Student: The target is 3-deoxy-D-manno-octulosonate 8-phosphate phosphatase KdsC, from Pseudomonadota.

Target sequence: MQDILERASRTRLVIFDVDGVLTDGSLYLGDDGQEYKAFHSRDGHGIAMLRRTEVQIAVITGRRSQVVEHRMADLGVQHVYQGRRDKLPAFQELLQRLDMAAEHTAYVGDDVVDLPVMVRVGLAVAVQDAHPLVKRHAHWITASPGGRGAAREVCELLMEGHGILERTLADYTR

Starting minibinder: SKKDYDELMRKFKKNGITSFQAKLAINQVKNQYENYGLSLKELRKLNKELLESLGSTSEELLEVFNKYMEKELQ

Backbone model:
């Protein structure tokens, strides 16, 4: 069970669910039918640091939202799949496009709709407040809940697995 | 138990284990205990294996880690 760092070292692509992973799962609905999402700045900075590495970053979400498009563009996330209620076809499409084996991917999920992908990846991660069945199928469970540091922890784990976390953080204290 | 945590983190650092690695090990033990239920013997075996995977065979660190995790998981 101490092979989480080895799995992280082999990871070339990380895929995040959005709701319940990059957000806390809350939907903020206005009277005009507008939908808002709250993303955490700490998670965003983790993604920004990871973006400077060879690890590619994707999101797969069942919902469609302009807010997600704006956020992913601001973060420079390379692959954005929205409106994909069945996550597995989108995952397979992404792997084919990148010519990538599933064992070199990580997936971060929170609910049972994430399981078809999570059981196939090289590093399955559940957020701290994920459904119990999702946690049981995860190789690693974050200490922080979704939308409040979980994605940051994953980004740092991947940088640690690639042997670059300490020097990346040291650049901020020079 | 903040004093116990600070003592443990100091012992990790003395043994060349970064704060990130130490927190990862603590979180992993908690998750294994919560998801699979571990006997005391199994918990101590897991703790030893995790420290060895981080490059430490210090008996002092292992004893402090065991004591901390056993108290924390009660």
């Amino acid at each position: 069970m101490q092979d989480i760092l080895e799995r992280a070292s082999r990871t070339r692509l990380v895929i995040f669910d959005v709701d319940g992973v990059l957000t806390d799962g809350s939907l903020y609905l206005g009277d005009d039918g507008q939908e808002y999402k709250a993303f955490h700045s700490r998670d965003g900075h983790g993604i920004a640091m990871l973006r400077r590495t060879e690890v590619q970053i994707a999101v797969i979400t069942g919902r469609r939202s302009q807010v997600v498009e704006h956020r992913m563009a601001d973060l420079g996330v390379q692959h954005v799949y929205q409106g994909r209620r069945d996550k597995l076809p989108a995952f397979q499409e992404l792997l084919q496009r990148l010519d990538m084996a599933a064992e070199h991917t990580a997936y971060v999920g929170d609910d049972v709709v994430d399981l078809p992908v999570m059981v196939r990846v090289g590093l399955a991660v559940a957020v701290q407040d994920a459904h119990p069945l999702v946690k049981r199928h995860a190789h690693w469970i974050t200490a922080s809940p979704g939308g409040r540091g979980a994605a940051r922890e994953v980004c740092e784990l991947l940088m640690e697995g690639h042997g670059i976390l300490e020097r990346t953080l040291a650049d901020y204290t020079r | 138990s903040k004093k116990d945590y600070d003592e443990l983190m100091r012992k990790f650092k003395k043994n060349g284990i970064t704060s990130f690695q130490a927190k990862l090990a603590i979180n992993q033990v908690k998750n294994q205990y919560e998801n699979y239920g571990l006997s005391l013997k199994e918990l101590r075996k897991l703790n030893k294996e995790l420290l060895e995977s981080l490059g430490s065979t210090s008996e002092e660190l292992l004893e402090v880690f065991n004591k901390y995790m056993e108290k924390e998981l009660q």

Tutor: All structures and binding outcomes here are computer predictions, not measurements.

Student: What do the binder mutations Arg10Lys and Glu49Ser do?

Tutor: Neither Arg10 in helix 1 nor Glu49 in helix 3 has a steady target contact. The pair is predicted to be neutral, probably because the replacements have none either. The starting design remains the incumbent, our best so far.

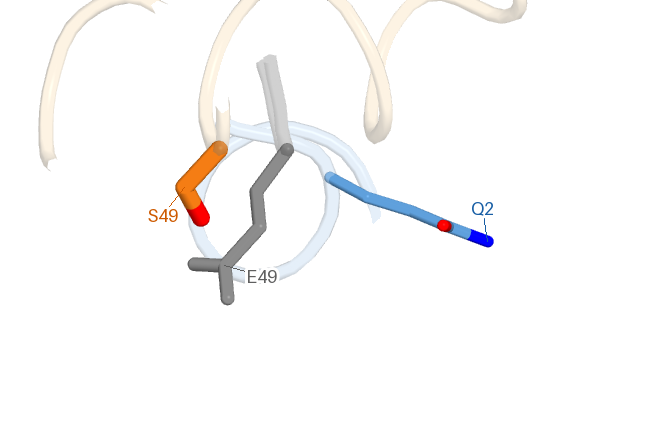
Glu49Ser near target Gln2, with the old side chain gray, the new one orange and the target's residues blue. In every panel, a dashed line is a polar contact in that particular model; the text follows the consensus of the predictions, so the two can differ.

Student: What about Gln21Gly with Gln28Arg?

Tutor: In helix 2, Gln21 hydrogen-bonds to target Glu160, while Gln28 grazes target Met1, Ile4 and Trp140. The predicted loss is large, with no reliable binding pose. Glycine cannot make that side-chain bond and may loosen the helix, though arginine could also contribute.

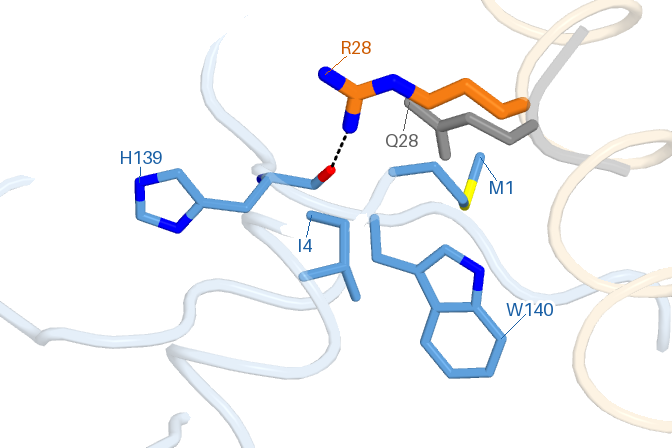
Gln28Arg beside target Met1, Ile4, His139 and Trp140.

Student: And Phe20Val with Tyr36Phe?

Tutor: Also in helix 2, Phe20 rests against target Glu156, Leu157, Glu160 and Leu165, while Tyr36 has no lasting contact. The modelled interaction gets much weaker, and placement becomes uncertain. Valine may be too small to cover that patch.

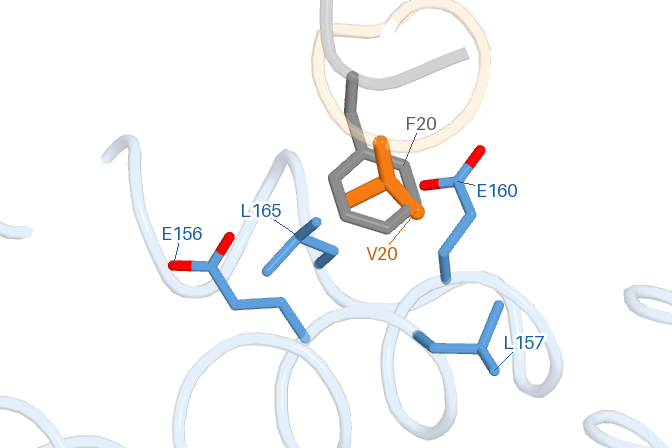
Phe20Val beside target Glu156, Leu157, Glu160 and Leu165.

Student: How does Phe20Leu with Leu50Tyr fare?

Tutor: Phe20 covers that same patch, and Leu50 in helix 3 has no steady target partner. This candidate is predicted to be strongly deleterious and lacks a dependable pose. Leucine may be a poor substitute for a flat ring, but the mutations aren't separated.

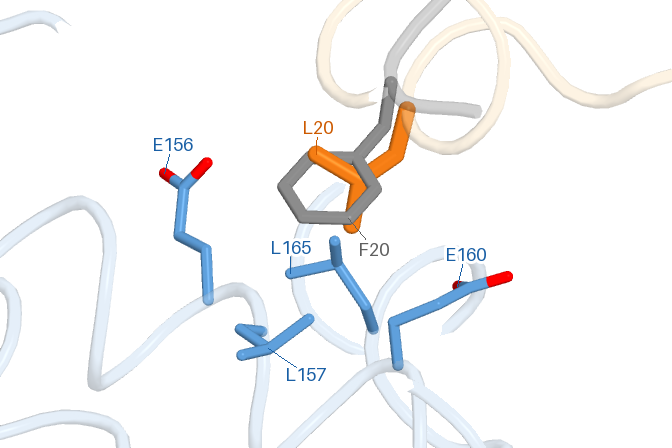
Phe20Leu beside target Glu156, Leu157, Glu160 and Leu165.

Student: Leu43Ile alone?

Tutor: Leu43, in helix 3, doesn't consistently touch the target. The modelled interaction is essentially unchanged, and isoleucine stays out of the interface too.

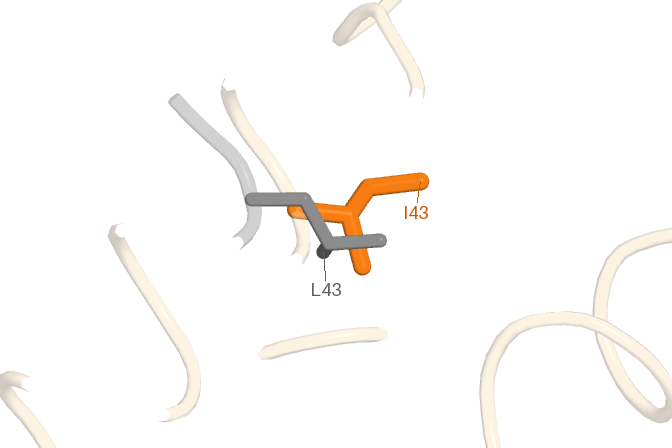
Leu43Ile, with no target residue close enough to draw.

Student: What does Asn31Tyr do?

Tutor: Asn31, in helix 2, lies against target Ile141 and hydrogen-bonds to its backbone. The predicted effect is negative, with no trustworthy pose. Tyrosine is probably too bulky to keep that close arrangement.

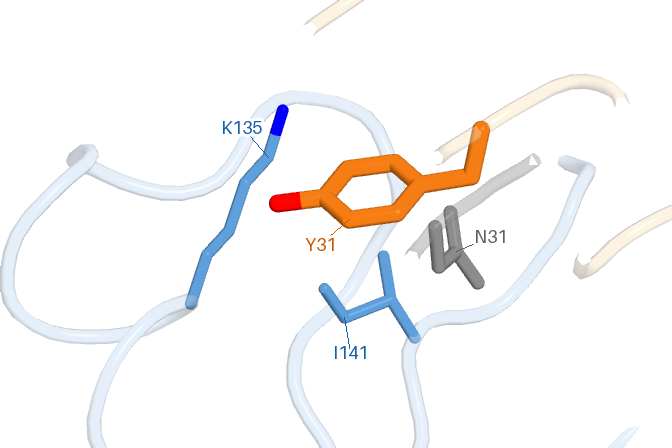
Asn31Tyr beside target Lys135 and Ile141.

Student: And Phe20Arg with Asn35Trp?

Tutor: Phe20 sits on the patch around target Leu157, and Asn35, further along helix 2, brushes target Ile141. There is a predicted loss. The pose is unresolved, so contacts can't tell us whether the added charge or bulk is responsible.

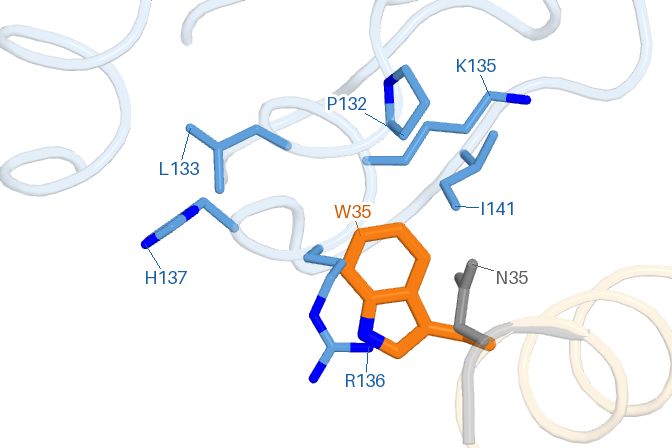
Asn35Trp, laid onto the earlier design's pose, near target Lys135, Arg136 and Ile141.

Student: What about Asn35Leu?

Tutor: Asn35 has only that faint touch on target Ile141. The modelled interaction gets stronger, making this the incumbent. Leu35 nestles against target Lys135 and Arg136, with a backbone hydrogen bond to Arg136, which binder Tyr36 now also touches. Leucine likely suits the nonpolar stems of these charged side chains.

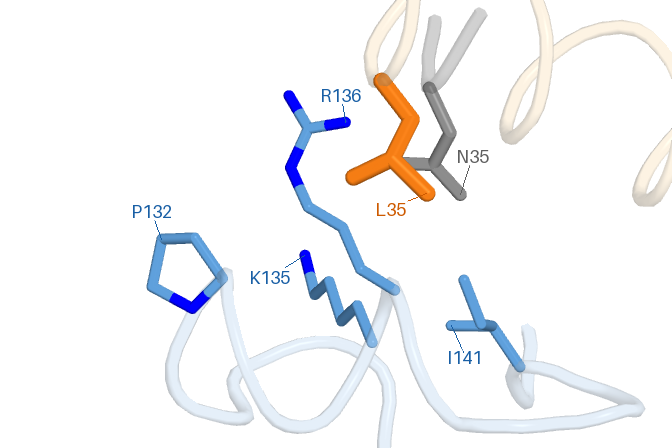
Asn35Leu beside target Pro132, Lys135, Arg136 and Ile141.

Student: How about Gln28Tyr with Leu50Thr?

Tutor: Gln28 skims target Met1, Ile4 and Trp140, and in this incumbent Leu50 contacts target Met1. The pair is predicted to be beneficial, and both carry forward. Tyr28 lies on target Met1 and Ile4, Thr50 keeps the Met1 contact, and binder Ser53 reaches target Gln2. The ring plausibly covers this nonpolar surface better, though threonine may share the credit.

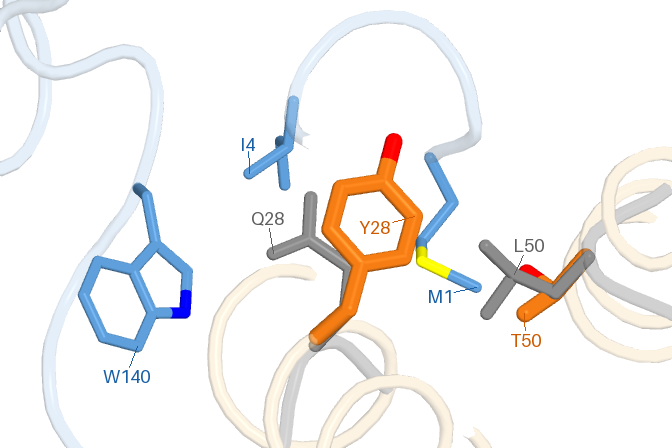
Gln28Tyr and Leu50Thr beside target Met1, Ile4 and Trp140.

Student: What happens with Leu35Met and Leu54Lys?

Tutor: Leu35 now sits against target Lys135 and Ile141, keeping its backbone bond to Arg136. Leu54, in helix 3, touches target Met1. A large predicted loss follows. Met35 contacts only target Arg136, which binder Tyr36 lets go, while Lys54 still meets target Met1. Methionine's flexibility or lysine's charge beside a nonpolar residue could be the cost.

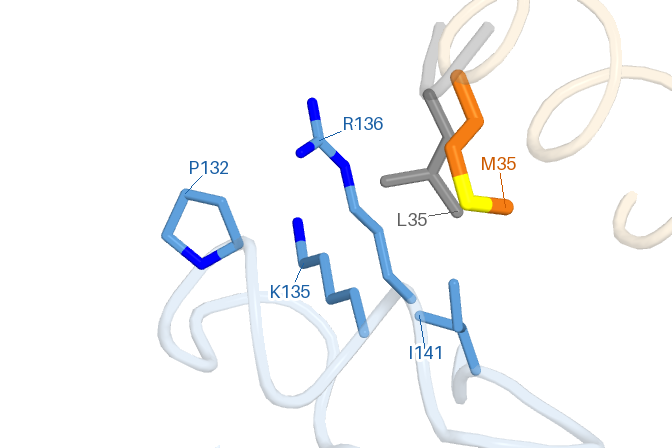
Leu35Met beside target Pro132, Lys135, Arg136 and Ile141.

Student: And Leu24Tyr with Asn27Trp?

Tutor: In helix 2, Leu24 fits among target Met1, Leu5, Trp140 and Leu157. Asn27 hydrogen-bonds to the backbone of target Ile141 and touches Ala143. The predicted effect is strongly negative, leaving no credible pose. Two larger rings probably crowd the middle of the interface.

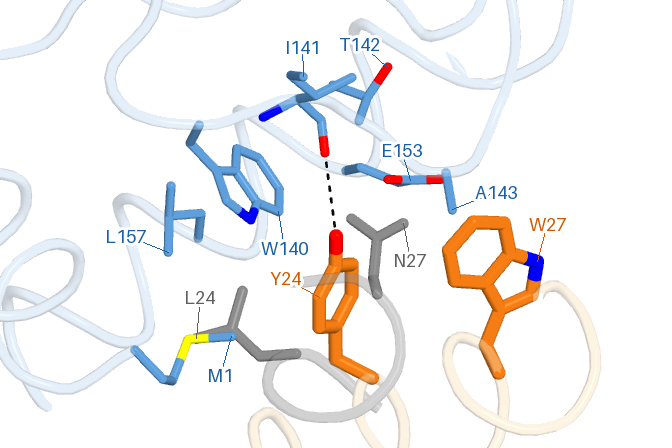
Leu24Tyr and Asn27Trp near target Trp140, Ile141, Ala143 and Leu157.

Student: Tyr28Gln with Leu54Phe?

Tutor: Tyr28 contacts target Met1 and Ile4, and Leu54 shares Met1. The modelled interaction gets weaker. Both replacements keep those partners, but binder Ser53 loses target Gln2. Helix 3 may shift, though the contacts explain little here.

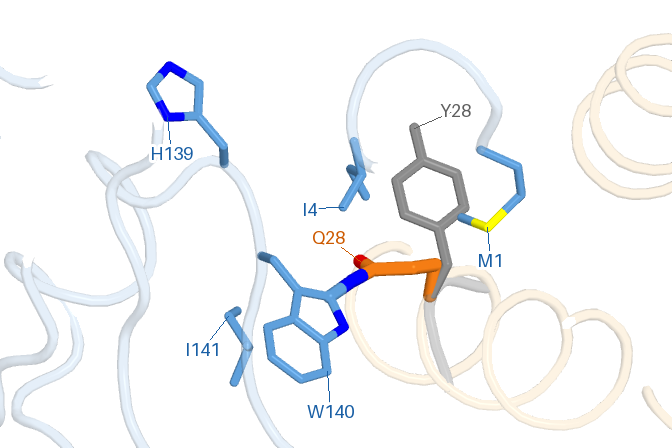
Tyr28Gln near target Met1, Ile4 and Trp140.

Student: What about Gln21Asn with Leu54Arg?

Tutor: In the incumbent, Gln21 only grazes target Glu160, and Leu54 leans on target Met1. This candidate is predicted to be highly deleterious, and its placement is uncertain. Asparagine has less reach, and arginine brings charge to a nonpolar contact; either could matter.

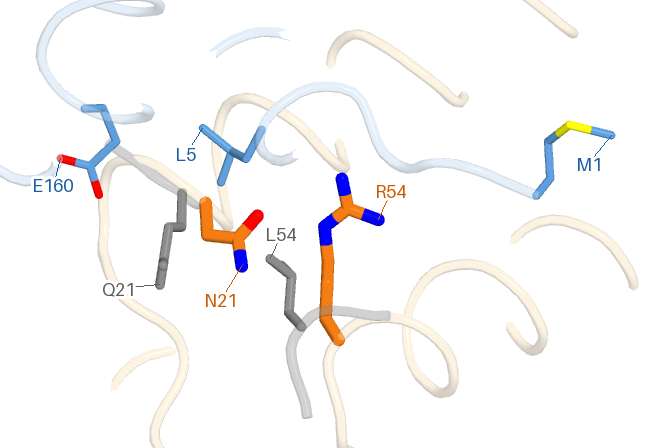
Gln21Asn and Leu54Arg near target Met1, Leu5 and Glu160.

Student: And Gln21Arg with Glu60Asp?

Tutor: Gln21 scarcely reaches target Glu160, and Glu60 in helix 4 has no stable target contact. The result is a predicted gain, so both join the incumbent. Arg21 forms a salt bridge with target Glu160 and lies against Leu5, while Asp60 stays unengaged. Arginine's length and charge are the likelier cause, although no candidate isolates it.

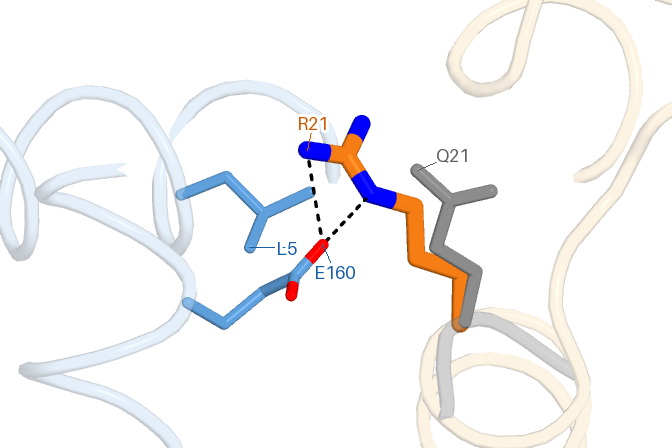
Gln21Arg beside target Leu5 and Glu160.

Student: How does Asn27Val with Ser53Asn fare?

Tutor: Asn27 bonds to the backbone of target Ile141 and touches Ala143; Ser53, in helix 3, meets target Met1 and Gln2. The predicted effect is negative. Val27 contacts target Trp140 and Ala143 without the hydrogen bond, Asn53 keeps only target Gln2, and binder Leu35 adds packing against target Arg136. The new contacts apparently don't repay those lost.

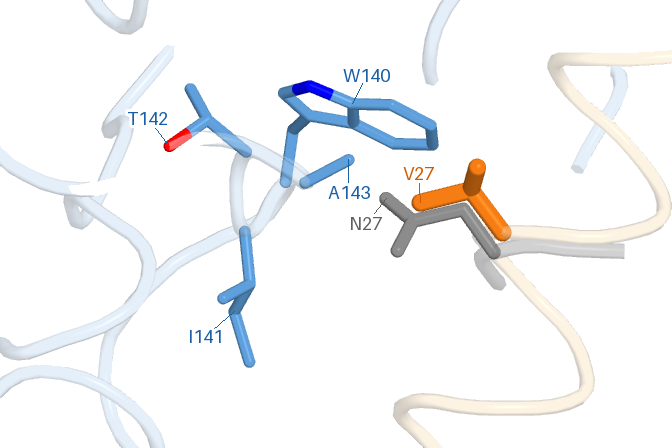
Asn27Val beside target Trp140, Ile141, Thr142 and Ala143.

Student: What about Phe20Val with Ser53Met?

Tutor: Phe20 spans target Glu156, Leu157, Glu160 and Leu165, and Ser53 touches target Met1 and Gln2. The modelled interaction gets far weaker. Val20 retains only target Glu160 and Leu165, Met53 only target Met1, and binder Tyr36 loses target Arg136. Valine again seems too small, though Met53 may contribute.

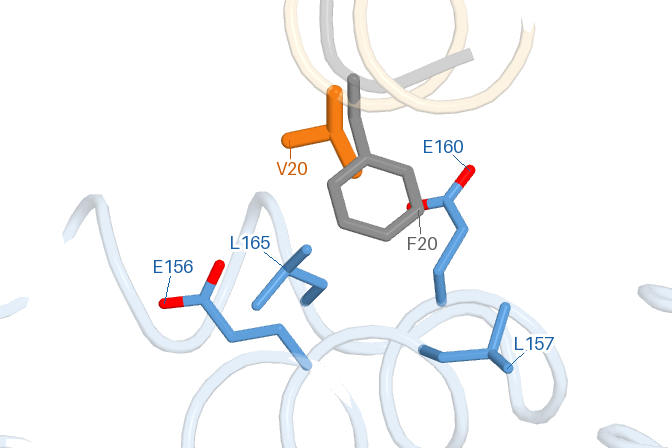
Phe20Val beside target Glu156, Leu157, Glu160 and Leu165.

Student: Where does that leave the incumbent?

Tutor: The best candidate overall carries Gln21Arg, Gln28Tyr, Asn35Leu, Leu50Thr and Glu60Asp. It shows a large predicted gain over the start, with a confidently modelled interface.

Final sequence: SKKDYDELMRKFKKNGITSFRAKLAINYVKNQYELYGLSLKELRKLNKETLESLGSTSEDLLEVFNKYMEKELQ

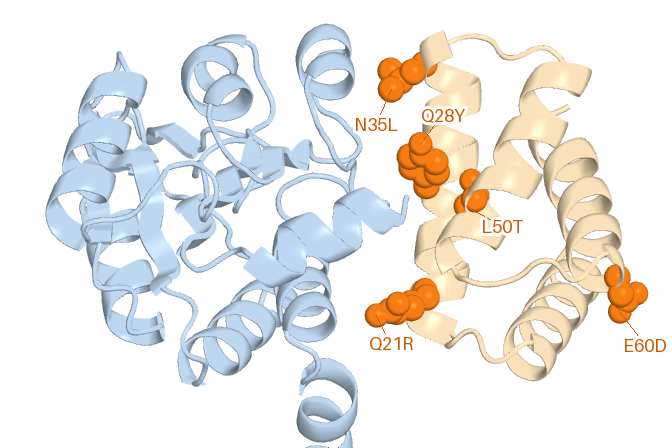
The final complex, with the target pale blue, the binder pale orange and side chains that differ from the start as orange spheres.

Student: So what does this target want from a binder?

Tutor: The predictions favor an interface carried by binder helix 2. At one end, they favor a broad aromatic ring at position 20, a long positive side chain at 21 for target Glu160, and leucine at 24 for the nonpolar patch around target Trp140. In the middle, they favor compact asparagines at 27 and 31 beside target Ile141, with Asn27 bonding to its backbone, and tyrosine at 28 over target Met1 and Ile4. At the far end, binder Leu35 and Tyr36 meet the stretch around target Lys135 and Arg136. From helix 3, uncharged Thr50, Ser53 and Leu54 gather around target Met1.

The predictions disfavor replacing the ring at binder position 20, shortening 21, putting bulky rings at 24, 27 or 31, losing the hydrogen bond at 27, swapping leucine for methionine at 35, and placing positive charge at 54. Most of these warnings come from paired mutations, so the clearest single-position evidence is for leucine at 35 and against tyrosine at 31.